Target, a Knr4/Smi1-like domain-containing protein from Bacilli: MNNITWINVSEKKVTDEQIEQLEEYFGIKFPNDFIECVKKYDGGYPTPDTFNIPNQDEDSLNNLLTLDSERKISMLQTYNSIKDRLVDKVYPFARDPFGNLLCFDYRNNPQSPTVVFWDHEEEEMEESIYPVCSSFAELLDSLYEFEDEDE

Starting minibinder, 73 residues: EKKTAKKKTKSDFKSEEEIKAKVASQWDAFISTFNESLKDIIEYGSEEDAEDDIASFPKRYKLHKKHFLKLLE

The binder's two helices lay across target Tyr45, Pro97 and Phe98. This patch was bordered by the target's basic Arg71 and Arg95 and its acidic Asp49, Asp57, Glu58 and Glu121. All structures, and all gains, losses and neutral effects, were computed rather than measured.

## Variant 1

Carrying p.Arg60His, the complex was predicted to be more stable than the starting one. In helix 2, arginine had hydrogen-bonded to target Asn62. Histidine bonded instead to target Asp49 and Ser60 while staying against Pro97, suggesting that a compact polar ring fitted better. This became the current lead.

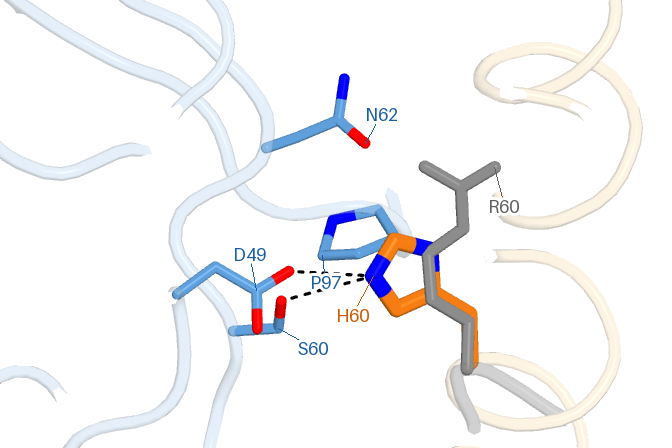
Binder p.Arg60His (old side chain gray, new orange) with target Asp49, Ser60, Asn62 and Pro97 (blue). Here and below, any dashes link polar atoms that lie close in one sampled model; the text goes by what most predictions agree on, which may be fewer bonds.

## Variant 2

With p.Ser25Arg and p.Asp52Lys, predicted binding ranked above that of the current lead. Arg25 in helix 1 turned a hydrogen bond with target Glu121 into a salt bridge, and Lys52 in helix 2 rested on target Ile7, which aspartate had only grazed. Either could have helped, and both were kept.

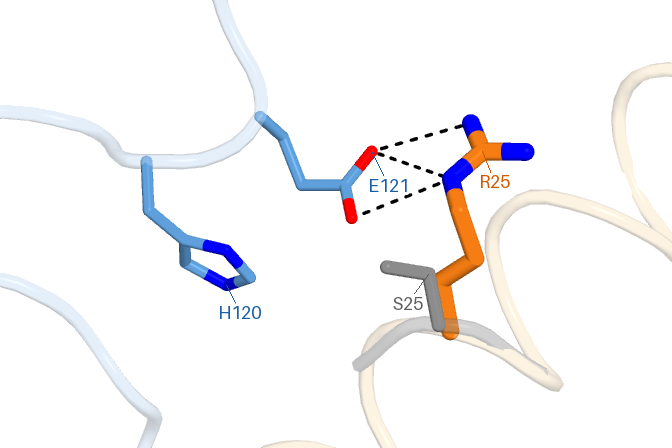
Binder p.Ser25Arg with target His120 and Glu121.

## Variant 3

The p.Asp40Asn and p.Tyr44Trp swaps seemed to hurt modelled binding badly. Neutral Asn40 gave up a salt bridge to target Arg71, a hydrogen bond to Asn8 and packing with Ile73, while Trp44 lay against target Arg71 as tyrosine had. Binder Ser37 also lost its hydrogen bonds, possibly compounding the damage.

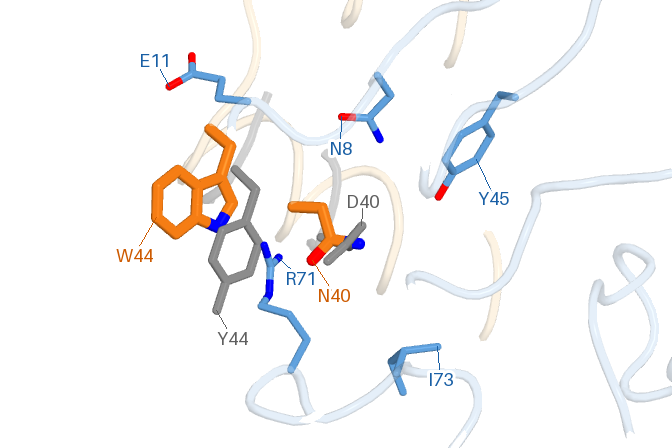
Binder p.Asp40Asn and p.Tyr44Trp with target Asn8, Arg71 and Ile73.

## Variant 4

The binder was changed by p.Asp40Tyr and p.Asp53Leu, and weaker binding was predicted. Tyr40 hydrogen-bonded to target Arg71 but could not pair with its charge. Leu53 found no lasting partner where aspartate had skimmed target Ile7 and Tyr45, so apparently offered no compensation.

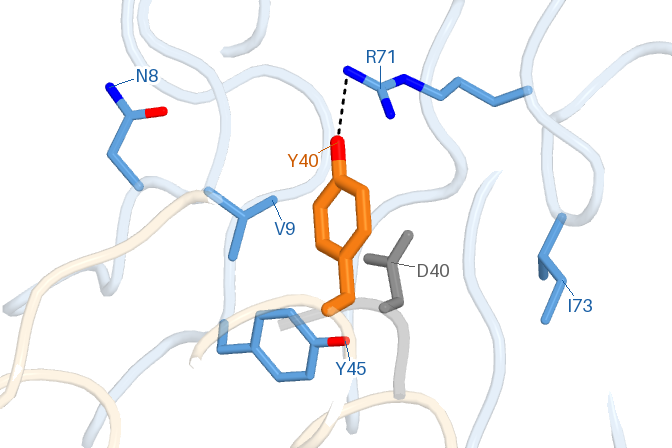
Binder p.Asp40Tyr with target Asn8, Arg71 and Ile73.

## Variant 5

Carrying p.Ala29Tyr and p.Leu63Arg, the modelled complex appeared less stable than the current lead. Tyr29 pressed on target Phe98, Gly99 and His120, which alanine had hardly reached. Arg63 left leucine's place beside target Phe98 to pair with target Asp49. The binder shifted, perhaps to accommodate the added bulk.

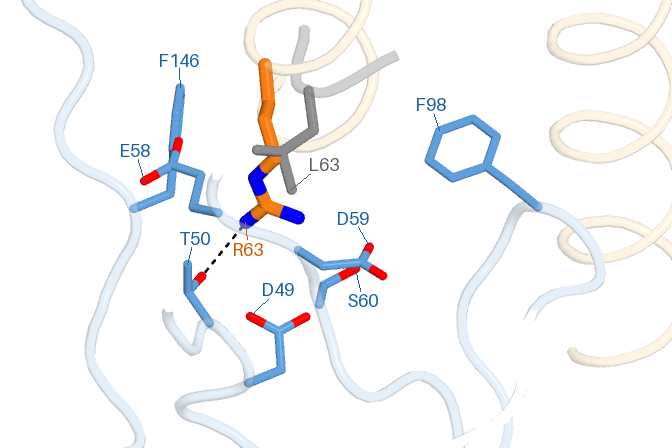
Binder p.Leu63Arg with target Asp49, Thr50, Phe98 and Phe146.

## Variant 6

With p.His67Arg, the binder ranked below the current lead in predicted binding. Arginine, late in helix 2, gained a salt bridge to target Asp59 but lost histidine's contact with target Asp57 and its hydrogen bond to the Glu58 backbone, apparently a poor exchange.

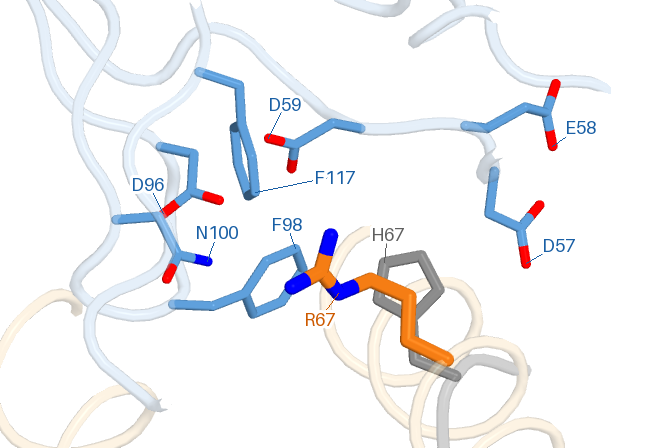
Binder p.His67Arg with target Asp57, Glu58, Asp59 and Phe98.

## Variant 7

The p.His67Lys swap seemed to hurt computed binding. Lysine preserved the backbone bond to target Glu58 but not the contact with target Asp57, which also lost its salt bridge to binder Lys66. Extra positive charge alone appeared insufficient on this acidic stretch.

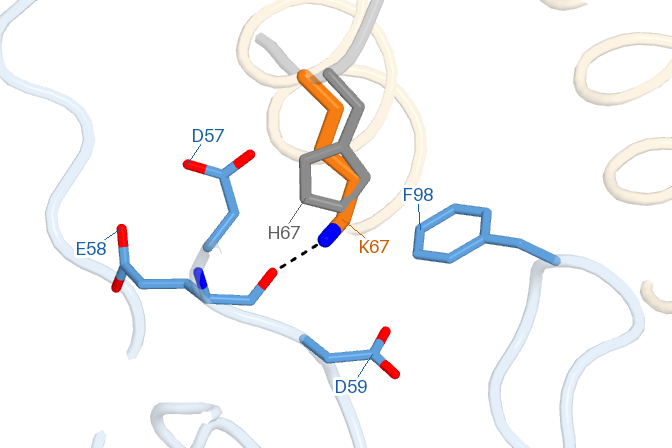
Binder p.His67Lys with target Asp57, Glu58, Asp59 and Phe98.

## Variant 8

The binder received p.Lys8Tyr and p.Phe30Asn. Predicted binding was severely impaired, and the binder could not be placed reliably. Lys8, in a loop, had made no lasting contact, whereas Phe30 had covered target Pro97 and Phe98, making lost hydrophobic packing the likelier cause.

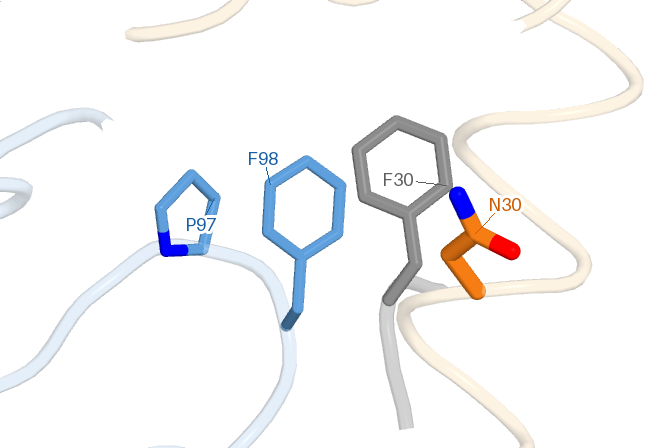
Binder p.Phe30Asn with target Pro97 and Phe98.

## Variant 9

Carrying p.Ser37Trp and p.Ile41Trp, the complex was predicted to be far less stable than the current lead, with no dependable arrangement. Both original residues had sat against target Tyr45, with serine also hydrogen-bonding to target Asn62 and Arg95. Two indole rings probably could not fit there.

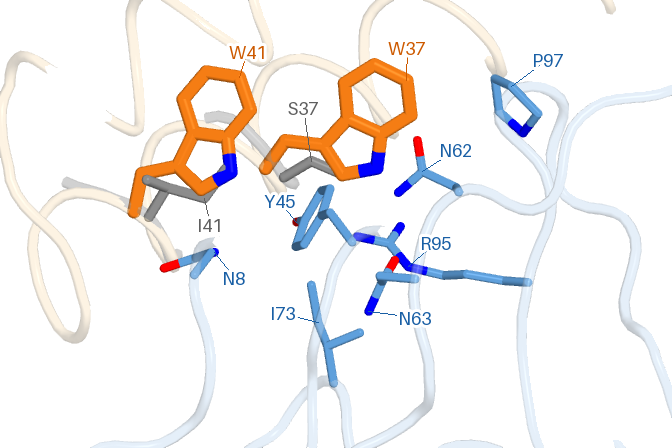
Binder p.Ser37Trp and p.Ile41Trp with target Asn8, Tyr45, Asn62 and Arg95.

## Variant 10

With p.Ser37Tyr and p.Lys66His, expected binding fell far below that of the current lead, and the binder's position was uncertain. Crowding at binder position 37 was again plausible, although removing Lys66 also took away salt bridges to target Asp57 and Glu58.

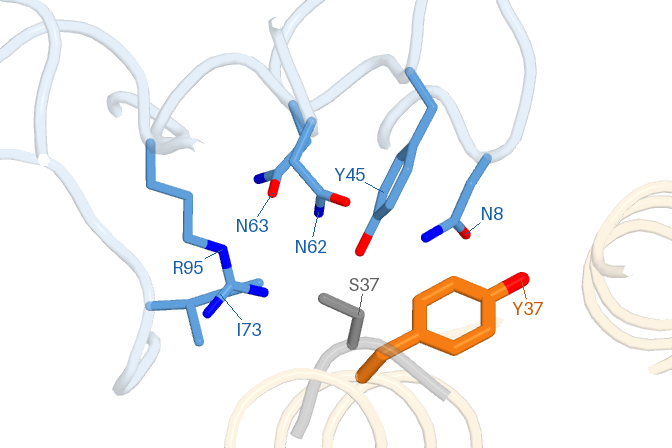
Binder p.Ser37Tyr with target Tyr45, Asn62 and Arg95.

## Variant 11

The p.Asp53Tyr and p.His64Phe swaps seemed to help modelled binding. Reaching further than aspartate, Tyr53 packed against target Tyr45 and hydrogen-bonded to Asn62. Phe64 offered target Phe98 a less polar ring, and binder Phe68 joined that contact. Better aromatic packing at either site could explain the gain, and the pair entered the current lead.

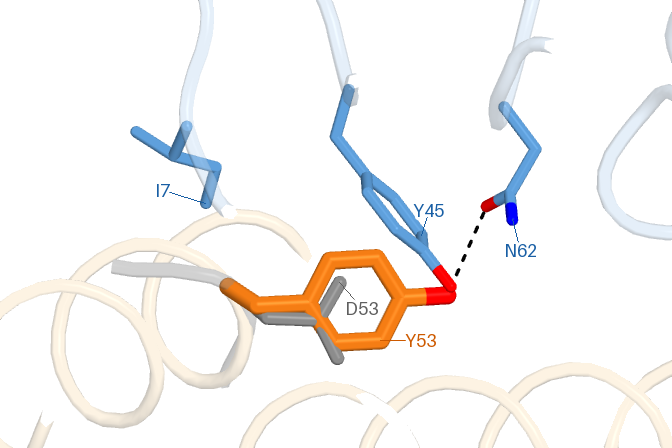
Binder p.Asp53Tyr with target Ile7, Tyr45 and Asn62.

## Variant 12

The binder was changed by p.Thr33Ile and p.Leu63Arg, with no net effect on predicted binding. Ile33 kept threonine's packing and added target Gly99, while Arg63 formed a salt bridge to target Glu58 and this time stayed against Phe98. Binder His60 lost both hydrogen bonds, possibly cancelling these gains. Neither swap was kept.

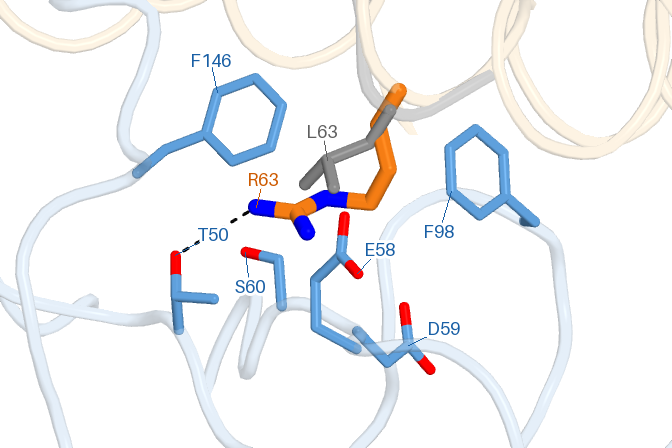
Binder p.Leu63Arg with target Thr50, Glu58, Phe98 and Phe146.

## Variant 13

Carrying p.Arg25Lys and p.Lys59Glu, the modelled complex appeared about as stable as the current lead, which was retained. Lys25 maintained the salt bridge to target Glu121. Glu59 lost the one to target Asp49 and most contact with Phe146, suggesting that these were dispensable.

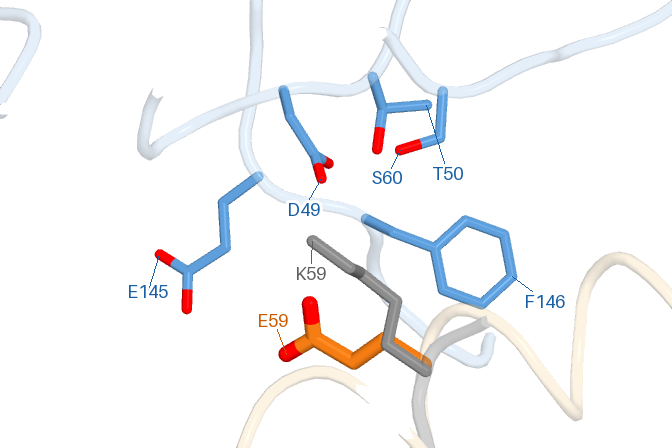
Binder p.Lys59Glu with target Asp49 and Phe146.

## Variant 14

With p.Asp40Thr and p.Lys62His, predicted binding ranked alongside that of the current lead, and neither swap was adopted. Thr40 exchanged aspartate's contacts for packing with target Val9, and His62 held target Asp148 by a hydrogen bond instead of a salt bridge. New contacts elsewhere, including binder Ala29 with target Phe98, may have compensated.

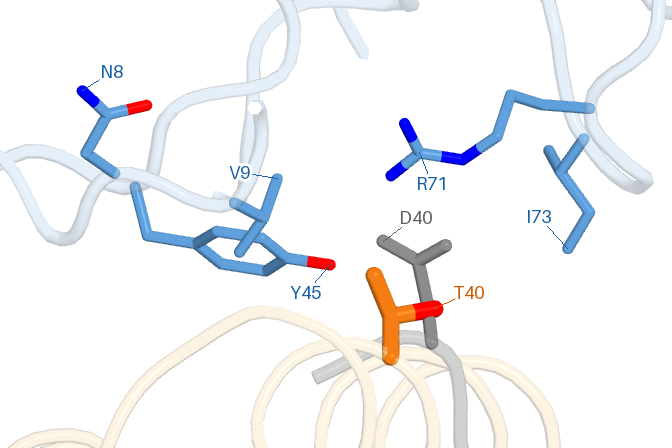
Binder p.Asp40Thr with target Asn8, Val9 and Arg71.

## Variant 15

The p.Ile41Val and p.Lys70Arg swaps seemed to do little to computed binding and were set aside. The smaller Val41 still touched target Asn8 and Tyr45. Arg70, unlike lysine, paired with target Asp150, but a salt bridge so near the target's chain end may be worth little.

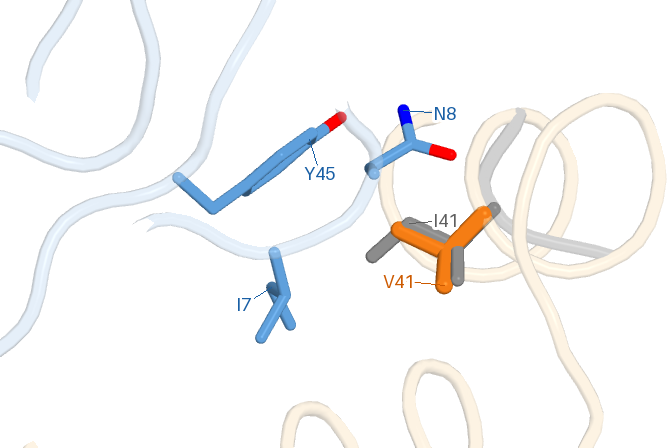
Binder p.Ile41Val with target Ile7, Asn8 and Tyr45.

## Variant 16

The binder received p.Lys10Ala and p.Ser37Asp, and impaired binding was predicted. Loop position 10 had no lasting partner before or after. Asp37 kept serine's partners and formed a salt bridge with target Arg95, but binder Tyr53 lost hold of target Asn62. Fitting a carboxylate here may have cost more than it returned.

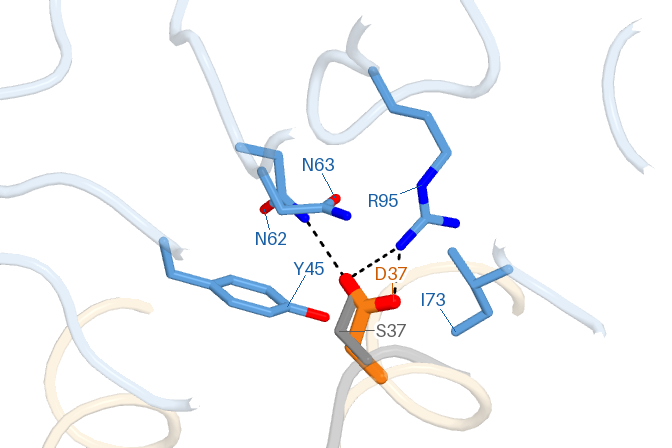
Binder p.Ser37Asp with target Tyr45, Asn62 and Arg95.

## Variant 17

Carrying p.Lys7Asn, the complex was predicted to be about as stable as the current lead. Neither side chain at this position in the binder's N-terminal loop engaged the target consistently, and the lead was unchanged.

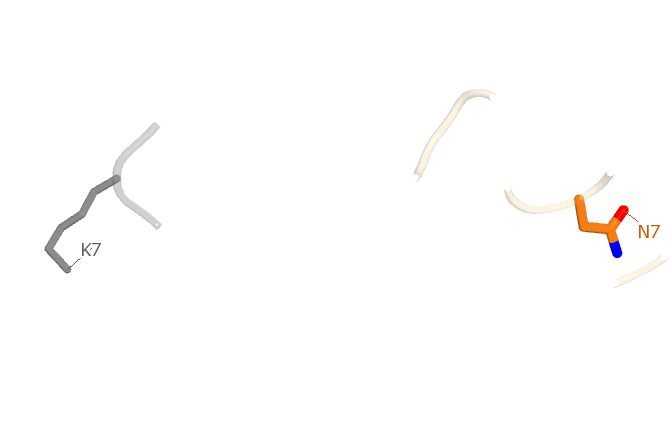
Binder p.Lys7Asn, with the old binder overlaid on the new pose and no target residue near enough to draw.

## Variant 18

With p.Tyr44Asn and p.His67Arg, expected binding was roughly level with that of the current lead, which stayed. Asn44 largely withdrew from target Arg71. Arg67 replaced histidine's contacts with salt bridges to target Asp59 and Asp96, and the second bridge may explain why the penalty in variant 6 did not recur.

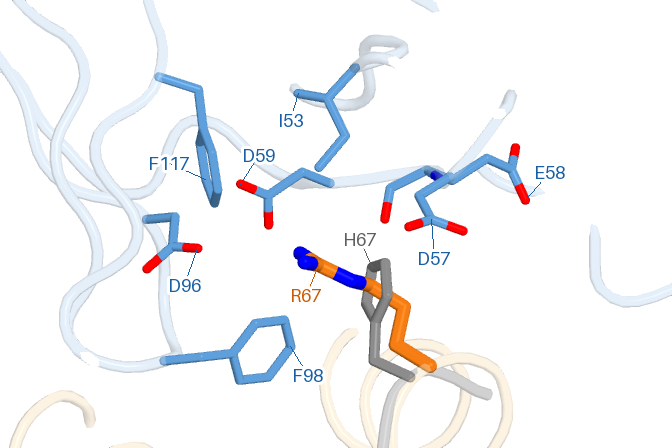
Binder p.His67Arg with target Asp57, Glu58, Asp59 and Asp96.

## Variant 19

The p.Lys7Asn and p.Lys22Phe swaps seemed to help predicted binding, and both were kept. Phe22 in helix 1 lay against target Glu121, which lysine had only brushed. Position 7, previously unengaged, now hydrogen-bonded to target Asp57, and binder Lys2 reached target Glu127, Ile129 and Tyr130, although contacts with target Asn8 were lost. Because p.Lys7Asn alone had been neutral, Phe22 appeared necessary, perhaps by helping the loop settle onto the target.

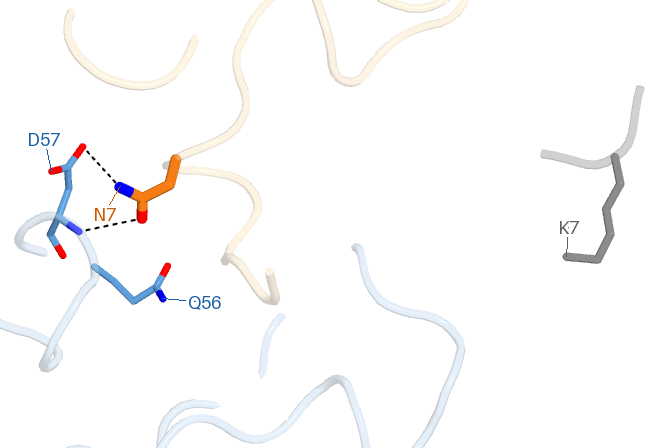
Binder p.Lys7Asn with target Gln56 and Asp57, the old binder overlaid on the new pose.

## Final design and target preferences

Variant 19 was the best overall, ranking far above the start with a confidently predicted interface. It carried p.Lys7Asn, p.Lys22Phe, p.Ser25Arg, p.Asp52Lys, p.Asp53Tyr, p.Arg60His and p.His64Phe.

Final sequence: EKKTAKNKTKSDFKSEEEIKAFVARQWDAFISTFNESLKDIIEYGSEEDAEKYIASFPKHYKLFKKHFLKLLE

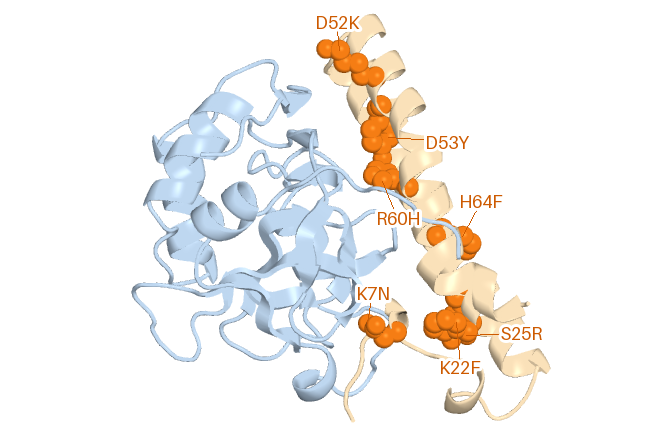
The final complex, with the target pale blue, the binder pale orange and side chains that differ from the start as orange spheres.

The predictions favored a hydrophobic cover for target Pro97 and Phe98, supplied by binder Phe30, Leu63, Phe64 and Phe68. Beside it they favored well-fitted hydrogen-bonding side chains: small Ser37 for target Asn62 and Arg95, aromatic Tyr53 for target Tyr45 and Asn62, and compact His60 for target Asp49 and Ser60. At the edges, the preferred binder offered a positive residue at 25 for target Glu121, histidine at 67 for the target Glu58 backbone, and Phe22 together with Asn7.

The predictions argued against bulk or negative charge at binder position 37, a small polar residue at 30, and asparagine or tyrosine at 40, where aspartate or threonine served, although each of these warnings came from paired swaps. Extra salt bridges were no dependable route to better predicted binding, particularly when they displaced existing hydrogen bonds or packing.